Nanobody variants against Endonuclease III

A lysine on a helix of Endonuclease III marked the site studied here, offering a binder both a long aliphatic stem and a charged tip. The binder was a 117-residue nanobody. All structures and outcomes were computed, so each verdict came from a prediction and none from an experiment.

Target sequence: MFADELISCLREMYPGGYSHTCRDPFYMLVSTVLSQRTRDEVTIPATKRLFAVYDTPRKMAEADAEDIQALIRDVGFYRVKARRIVEISRIILQDYGGVVPNSMEELLRLPGVGRKTANCVLGYAYEQDVIAVDTHVHRISNRLGLVKTSGPDETEKELEKVVPKDAWKDVNGLMVLFGQSICRPTSPRCEECRLKAICPRIL

Starting nanobody: QLQLVESGGGLVQAGGSLRLSCTASGSVPPDGWFRQGPGKEREFVANIDEEYGSIYYVDSVKGRFTISRDNAKNTLYLQMNSLKSEDTAVYYCAAFEPEGGTGTYHWGKGTRVTVSS

Predicted starting complex, target first:
């Protein structure tokens, strides 16, 4: 497999890496929930202003959902997301002592938290060896022939077989940047792509 | 060391205007305005994303306040028009720094705005 060459090339293309992560598990959890089907240019500033007011599970759990909505009204699906982050925060406070759980099983019990969100928390905040698979990672991994899968959960499992473990932490961030700039969902910039010589272009 | 210095506050009659400025002395640029009225908690007013330029206002100031920035001067502005008595507050400039574990807001010392009837 050519996973080592691929990761090395992406590291050279994006030497600073993806910068919109945080080591606070609660911030990462809420940020990732807000990011679902919403662009970074909306999600990033919205998360910042939300945490200026509600920066702990306790504060968020005690918030009126309408007050949260007022801070995130530009975020896609903001009414549902506001209710969900209050509910998530209440569960963290009541069932986990105010500390975001650090296991996949416990994170998946949180409402609206899937494997991608849980892996973002586990990988970025808790520094565990995991691969967070969003739509960019799923699309790009299949386009490059690194995997042949039909969904993100299958892609996660298959990437763990072919990517060296010491590179797992870089997969999500590098492929997000690559997917936003070159290997876009529509109209990918294959003529500008540094990987074109080794890419089978499985579009 | 990051320092945020606000200026431009003062006493103004209802219906009047003020322009607030915030200059940062460090590498983290200011991106938001908050305010704290008498006996109230600090509340969000407006922010402008450093990277994307996305702007957001709290509903109570929309159409009356305008946030802007001058990257060359590392300065954030808040133009406040059609001021009302409920706008009376100490206005704080803010910069968000996500590193250091939990993500941290840096706050200026504030500039007082008093709107008289």
């Amino acid at each position: 497999m050519f996973a080592d060459e691929l990761i090395s090339c992406l590291r050279e293309m994006y030497p600073g890496g993806y910068s919109h992560t945080c080591r606070d598990p609660f911030y990462m959890l809420v940020s990732t929930v807000l990011s679902q089907r919403t662009r970074d240019e909306v999600t990033i500033p919205a998360t910042k202003r939300l945490f200026a007011v509600y920066d702990t599970p306790r504060k968020m759990a005690e918030a009126d959902a309408e007050d949260i909505q007022a801070l995130i009204r530009d975020v896609g699906f903001y009414r549902v997301k506001a209710r969900r982050i209050v509910e998530i925060s209440r569960i963290i406070l009541q069932d986990y002592g105010g500390v975001v759980p650090n296991s996949m099983e416990e994170l998946l019990r949180l409402p609206g938290v899937g494997r991608k969100t849980a892996n973002c928390v586990l990988g970025y905040a808790y520094e565990q060896d995991v691969i967070a698979v969003d739509t960019h990672v799923h699309r790009i991994s299949n386009r490059l022939g690194l995997v042949k899968t039909s969904g993100p959960d299958e892609t996660e499992k298959e990437l763990e077989k072919v990517v060296p473990k010491d590179a797992w932490k870089d997969v999500n961030g590098l492929m997000v940047l690559f997917g936003q700039s070159i290997c876009r969902p529509t109209s990918p910039r294959c003529e500008e792509c540094r990987l074109k010589a080794i890419c089978p272009r499985i579009l | 060391q990051l320092q945020l210095v606000e200026s431009g506050g003062g006493l103004v009659q209802a219906g009047g205007s003020l322009r607030l400025s915030c200059t940062a002395s460090g590498s983290v640029p200011p991106d938001g305005w908050f305010r704290q009225g008498p006996g109230k908690e600090r509340e969000f007013v407006a922010n402008i994303d450093e990277e994307y330029g996305s702007i957001y206002y709290v509903d109570s100031v929309k159409g009356r306040f305008t946030i802007s920035r001058d990257n060359a001067k590392n300065t954030l502005y808040l133009q406040m028009n059609s001021l009302k008595s409920e706008d009376t507050a100490v206005y704080y400039c803010a910069a968000f720094e996500p590193e250091g574990g939990t993500g941290t807001y840096h706050w200026g010392k504030g500039t007082r705005v008093t709107v008289s009837s």

Residues were numbered sequentially along each chain, not by an antibody scheme. At the start, the binder's Phe96 and Tyr105 lay against that lysine, Lys48. The binder's Tyr52 covered target Asp40, Glu41 and Ile44, and its Tyr56 rested on target Arg49, Leu71 and Asp74.

Step 1 introduced F96E/Y105D, and predicted affinity was far lower than for the starting design. Phe96 had leaned on target Tyr27 and Lys48, while Tyr105 had touched target Lys48 and Ala52 and hydrogen-bonded to the lysine's backbone. The variant had no reliable pose. Acids apparently could not replace the rings, even beside a lysine, though neither mutation could be blamed alone.

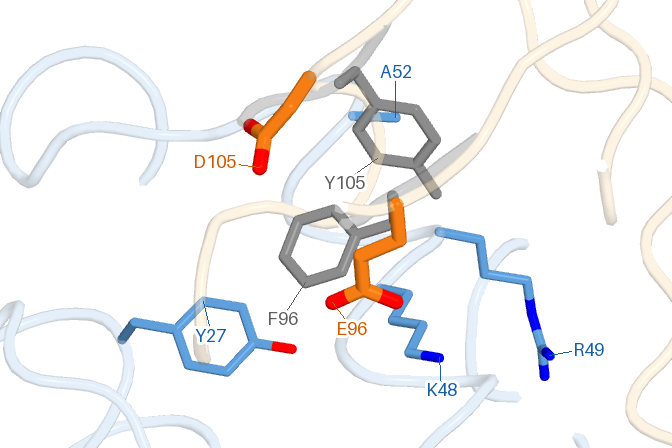
F96E/Y105D laid onto the earlier pose, with old side chains gray, new ones orange, and target Tyr27, Lys48, Arg49 and Ala52 blue. Dashes in these pictures mark polar contacts in a single prediction; only those that persist from model to model count as bonds in the text.

In step 2, our model suggested that D31K greatly hindered recognition of the target. The binder's Asp31 had only grazed target Lys48, yet the variant could not be placed with confidence. Reversing the charge may have set one lysine against another.

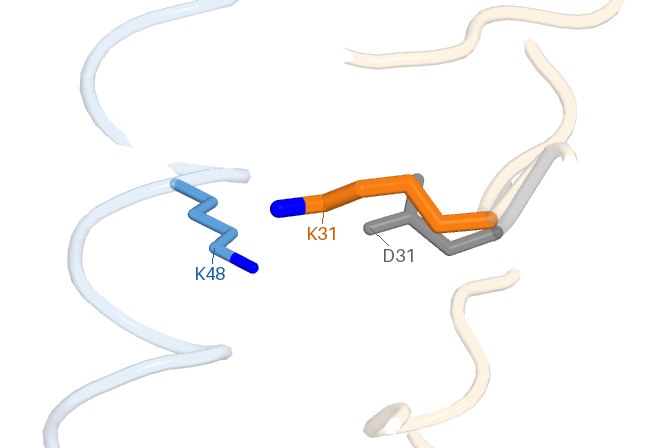
D31K laid onto the earlier pose beside target Lys48.

Step 3, F96Y, was predicted to bind far worse than the best design so far. It added only a hydroxyl to the ring lying against target Tyr27 and Lys48, but no convincing complex emerged. I inferred that this spot lacked either room or a partner for a polar tip.

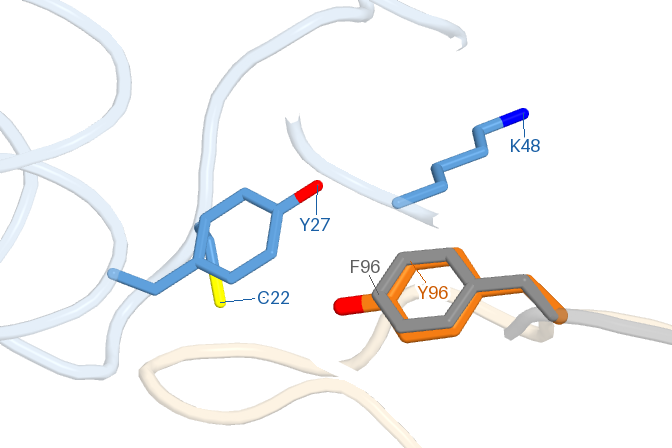
F96Y superimposed on the earlier pose near target Cys22, Tyr27 and Lys48.

As I read the prediction, Y52K in step 4 was a large loss for binding. The tyrosine had covered target Asp40, Glu41 and Ile44, and with lysine the pose became uncertain. A positive charge might seem suited to those acids, but the broad ring probably mattered more.

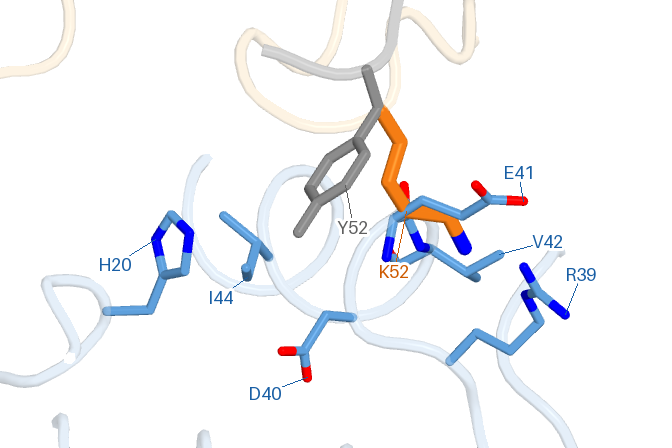
Y52K laid onto the earlier pose near target Asp40, Glu41 and Ile44.

For step 5, the model suggested that Y56L/G103N left affinity lower than before. Tyr56 had lain on target Arg49, Leu71 and Asp74 and hydrogen-bonded to the Ala70 backbone, whereas the binder's Gly103 had hardly reached target Cys22. Losing the tyrosine seemed the likelier cause, but the mutations came together and the new pose was unreliable.

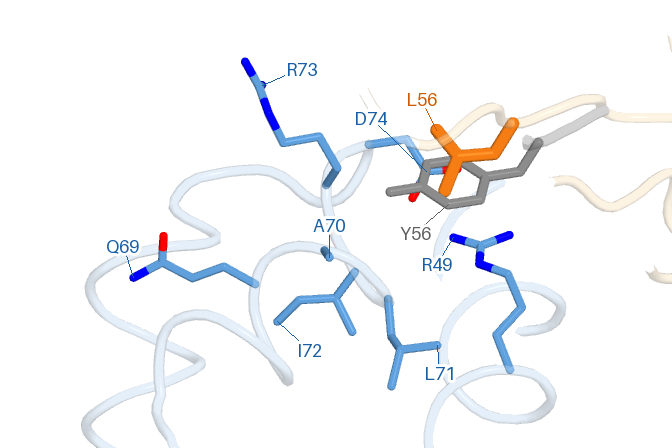
Y56L with target Arg49, Ala70, Leu71 and Asp74.

Step 6 made S54K, and computed affinity was much lower. The binder's Ser54 had hydrogen-bonded to the backbone of target Glu41. The variant found no dependable placement, perhaps because a long lysine could not fit where a small hydroxyl had approached the main chain.

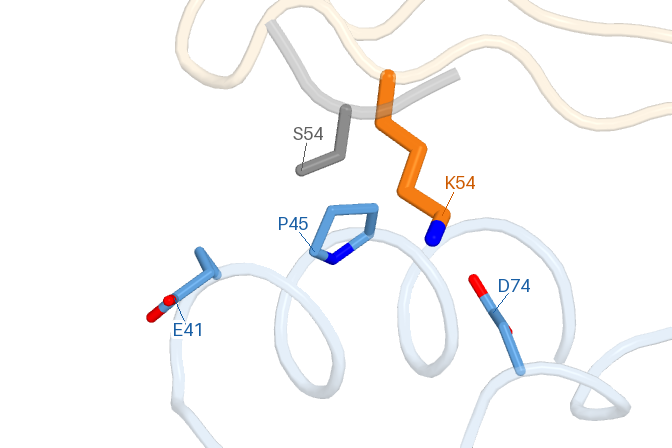
S54K with target Glu41, Pro45 and Asp74.

In step 7, our model suggested that E51R/Y56R severely impaired recognition. The pair removed Glu51, hydrogen-bonded to target His20, and the ring beside target Arg49 and Leu71. Repulsion from Arg49 was plausible, but without a trustworthy pose I could not check it or separate the mutations.

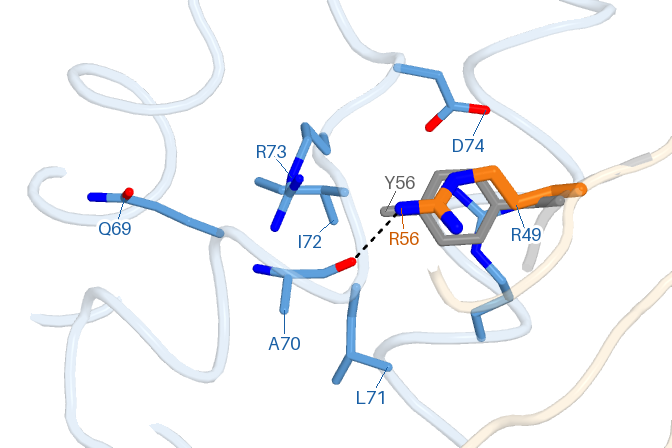
Y56R with target Arg49, Leu71, Arg73 and Asp74.

Relative to the best design so far, T102D in step 8 was expected to bind far worse. The binder's Thr102 had merely brushed target Cys22 and Asp24, and the variant had no settled pose. Such light contacts explained little, although the new acid may have repelled Asp24.

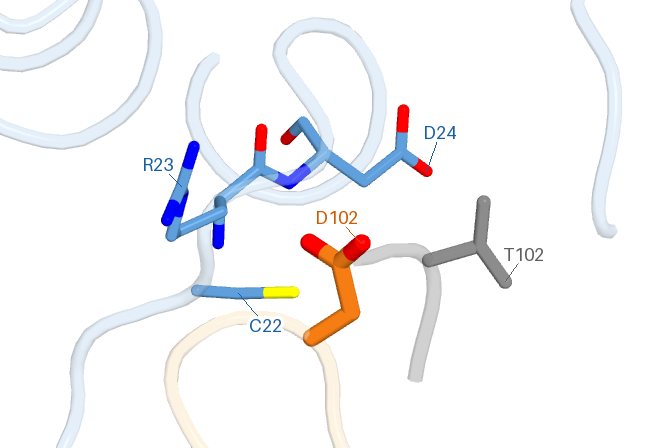
T102D laid onto the earlier pose by target Cys22, Arg23 and Asp24.

I read step 9, Y52S, as a heavy loss for predicted binding. Serine kept a hydroxyl but gave up the ring that had covered target Asp40, Glu41 and Ile44, and the complex could not be modelled confidently. As with lysine, the missing aromatic surface seemed responsible.

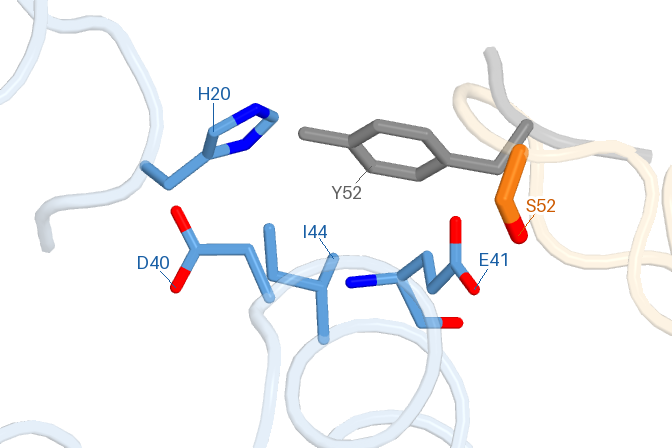
Y52S superimposed on the earlier pose near target His20, Asp40, Glu41 and Ile44.

For step 10, the model suggested that Y105F left affinity higher than before. Phenylalanine gave up the hydrogen bond to the target Lys48 backbone, kept the packing on Lys48 and Ala52, and reached Phe51 too. The binder's Asp31 also gained a salt bridge with Lys48. A plain ring may have settled more comfortably on this largely nonpolar patch. This variant replaced the starting design as the best design so far.

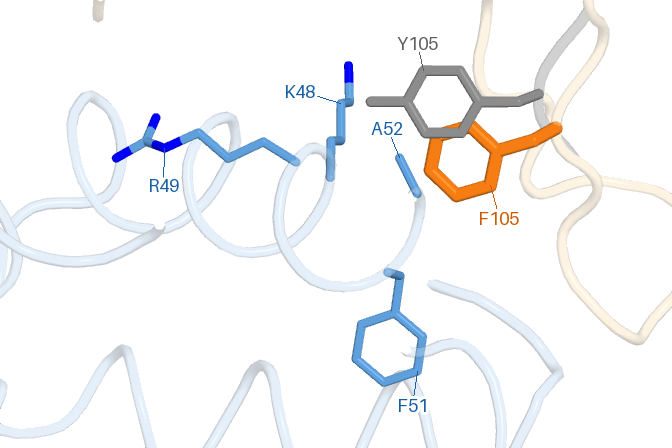
Y105F with target Lys48, Phe51 and Ala52.

Step 11 added G103L, and predicted affinity rose. Where glycine had scarcely met target Cys22, leucine lay against Asp24, Tyr27 and Phe51, and the binder's Tyr52 gained a hydrogen bond to target His20. The new side chain probably filled vacant space beside the target's aromatic rings. The mutation was carried forward.

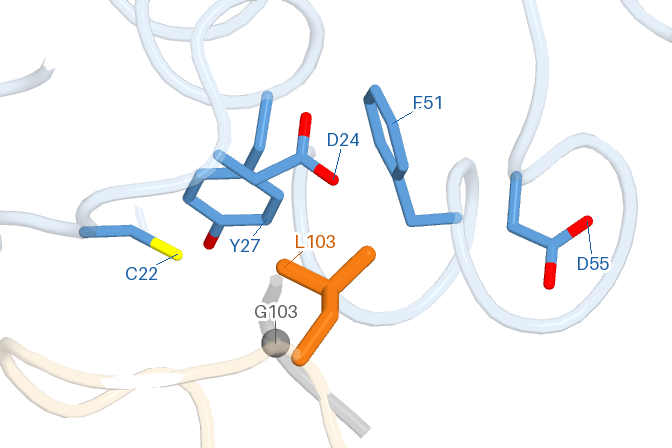
G103L with target Cys22, Asp24, Tyr27 and Phe51.

In step 12, our model suggested that E50I/P98I enhanced recognition. Ile98 packed against target Thr21 and Cys22, which proline had only skimmed, while binder position 50 made no lasting contact before or after. The bond from Tyr52 to target His20 disappeared, as did the contact of Leu103 with target Phe51. Better packing on the loop was a plausible cause, though P98I was not tried alone. Both mutations were kept.

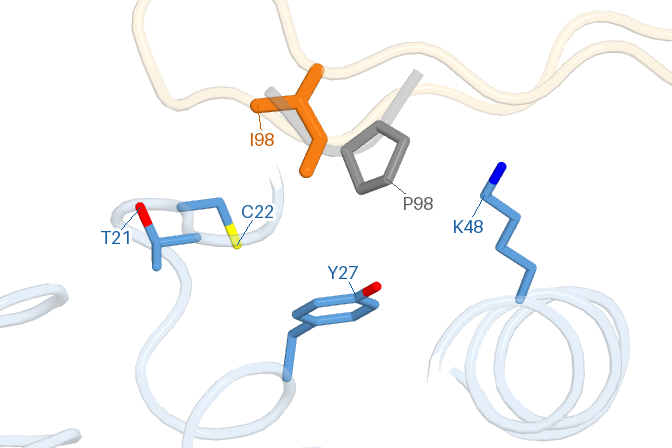
P98I with target Thr21, Cys22, Tyr27 and Lys48.

Step 13, Y52N, was predicted to bind worse than the best design so far. Asparagine hydrogen-bonded to the target Glu41 backbone but abandoned the packing on Asp40, Glu41 and Ile44. The binder's Ser54 lost its own bond to Glu41, and target Lys48 lost both its contact with Phe105 and a salt bridge it had by then formed with binder Asp49. The new hydrogen bond apparently did not repay the loss of the ring, and Tyr52 stayed.

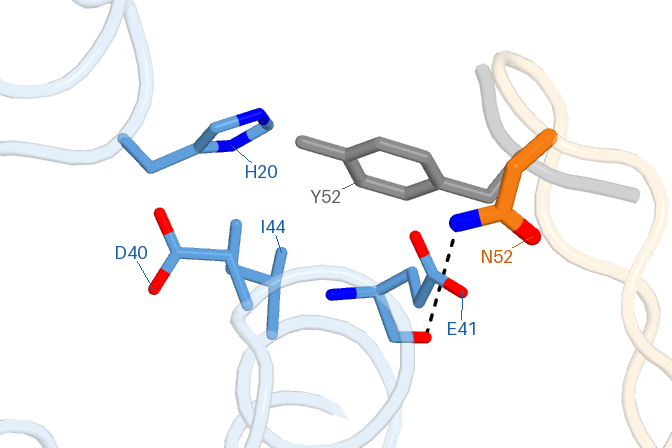
Y52N with target His20, Asp40, Glu41 and Ile44.

As I saw it, I98V/F105L in step 14 was a non-event for predicted binding. Val98 held target Cys22 but not Thr21, and Leu105 held target Ala52 but not Lys48 or Phe51. The binder's Asp49 lost its salt bridge, while its Phe96 picked up target Phe51, perhaps compensating for the smaller side chains. Neither mutation was kept.

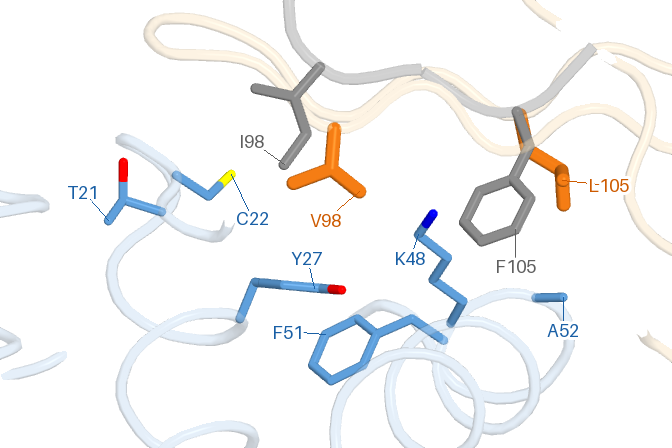
I98V/F105L with target Thr21, Cys22, Lys48, Phe51 and Ala52.

For step 15, the model suggested that F96V left affinity about where it was. Valine still touched target Lys48 but no longer Tyr27. The binder's Asp31 and Asp49 lost their salt bridges, and its Asn47 lost a hydrogen bond to the target Pro45 backbone. However, Ile98 now reached target Tyr27 and Leu103 regained target Phe51, so these nonpolar neighbours may have covered for the ring. Phe96 was retained.

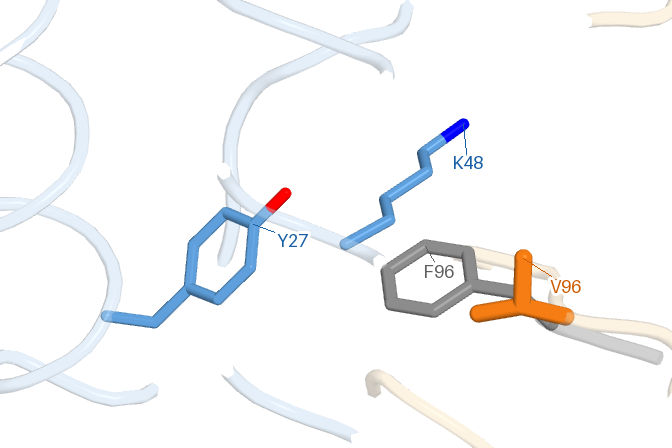
F96V with target Tyr27 and Lys48.

Step 16 made Y56N, and modelled affinity fell sharply. By then the tyrosine had spanned target Arg49, Leu71, Arg73 and Asp74, hydrogen-bonding to the backbones of Ala70 and Arg73. Asparagine touched only Arg49. The binder's Asn47 and Ser54 also lost their bonds to the target backbone, and new contacts with target Val53 and His20 did not make up the difference. Asparagine was probably too short to bridge this patch, and it was dropped.

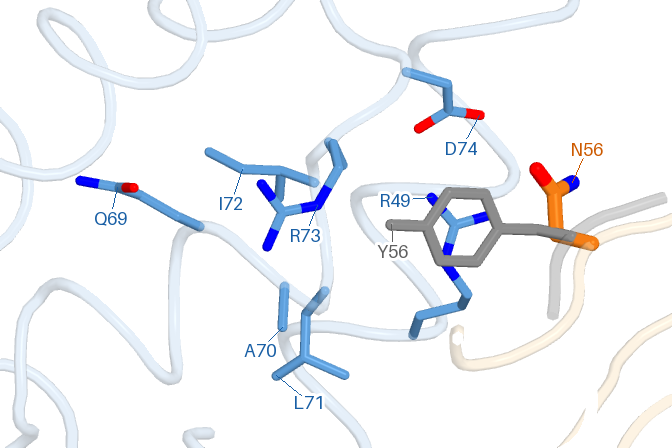
Y56N with target Arg49, Ala70, Leu71, Arg73 and Asp74.

Relative to the best design so far, N47I/F96S in step 17 was predicted to bind far worse. Ile47 still rested on target Arg49 but could not reproduce the asparagine's hydrogen bonds to that residue and the Pro45 backbone. Ser96 left target Tyr27 and hardly reached Lys48. The salt bridges to Lys48 and the bond from binder Ser54 to target Glu41 also vanished. Either mutation could have caused the drop, and both were discarded.

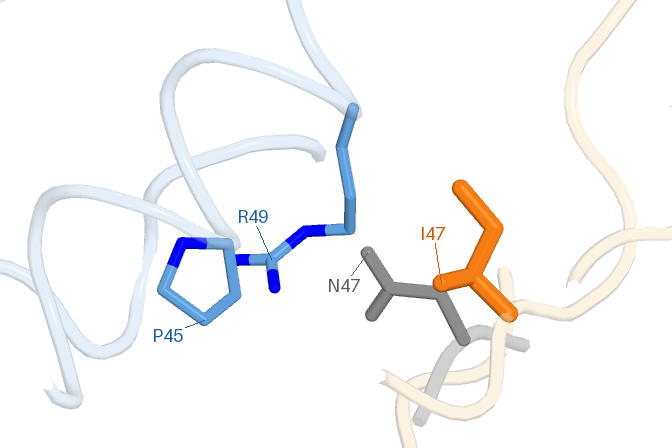
N47I with target Pro45 and Arg49.

I read step 18, L103Y/F105R, as making no real difference to predicted binding. Tyr103 kept the leucine's contact with target Tyr27, added Lys48 and Phe51, and hydrogen-bonded to the Lys48 and Ala52 backbones. Arg105 exchanged the ring's packing for bonds to the target Phe51 and Ala52 backbones and a salt bridge with Asp55. The salt bridges to Lys48 were lost, however, which may have cancelled the gains. The pair was not adopted.

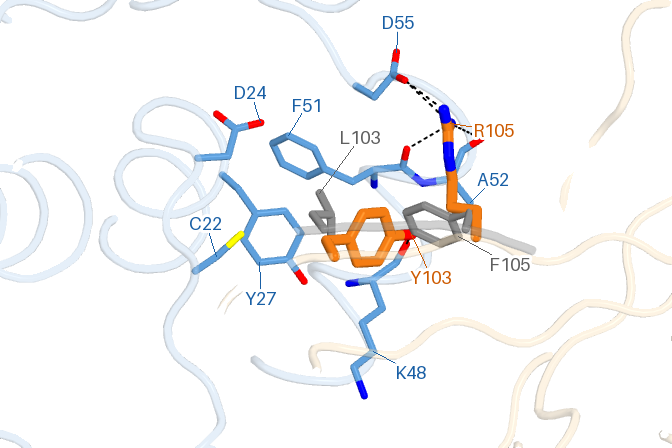
L103Y/F105R with target Tyr27, Lys48, Phe51, Ala52 and Asp55.

The best design overall came from step 12 and carried E50I/P98I/G103L/Y105F. It was predicted to bind far better than the start, with a confidently modelled interface.

Final nanobody: QLQLVESGGGLVQAGGSLRLSCTASGSVPPDGWFRQGPGKEREFVANIDIEYGSIYYVDSVKGRFTISRDNAKNTLYLQMNSLKSEDTAVYYCAAFEIEGGTLTFHWGKGTRVTVSS

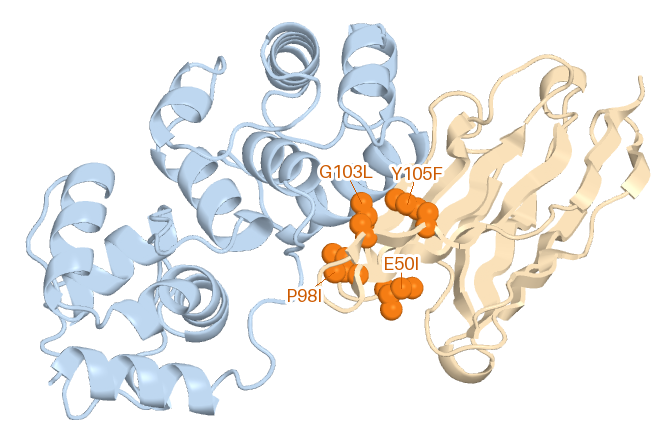
The final complex, with the target pale blue, the binder pale orange and side chains that differ from the start as orange spheres.

The predictions favored tyrosines at binder positions 52 and 56, the first over target Asp40, Glu41 and Ile44, the second reaching from target Arg49 to the stretch between Ala70 and Asp74. Every variant that replaced either fared worse. Small polar side chains at binder positions 47 and 54 supplied hydrogen bonds to the target backbone, although Asn47 was never changed alone.

Around target Lys48, the favored arrangement met the charged tip with the binder's Asp31 and Asp49, and the stem with nonpolar side chains at positions 96 and 105. Phenylalanine beat tyrosine at both. Leucine at binder position 103 extended the packing to target Tyr27, and isoleucine at 98, introduced alongside Ile50, reached target Thr21 and Cys22. With these in place, the region tolerated valine at 96 and the pairs I98V/F105L and L103Y/F105R, without gaining from them.

The predictions argued against lysine at binder positions 31 and 54, aspartate at 102 beside target Asp24, and polar side chains at 96. They also disfavored trading Tyr52 or Tyr56 for a charged or small polar residue, even where an opposite charge lay close by on the target.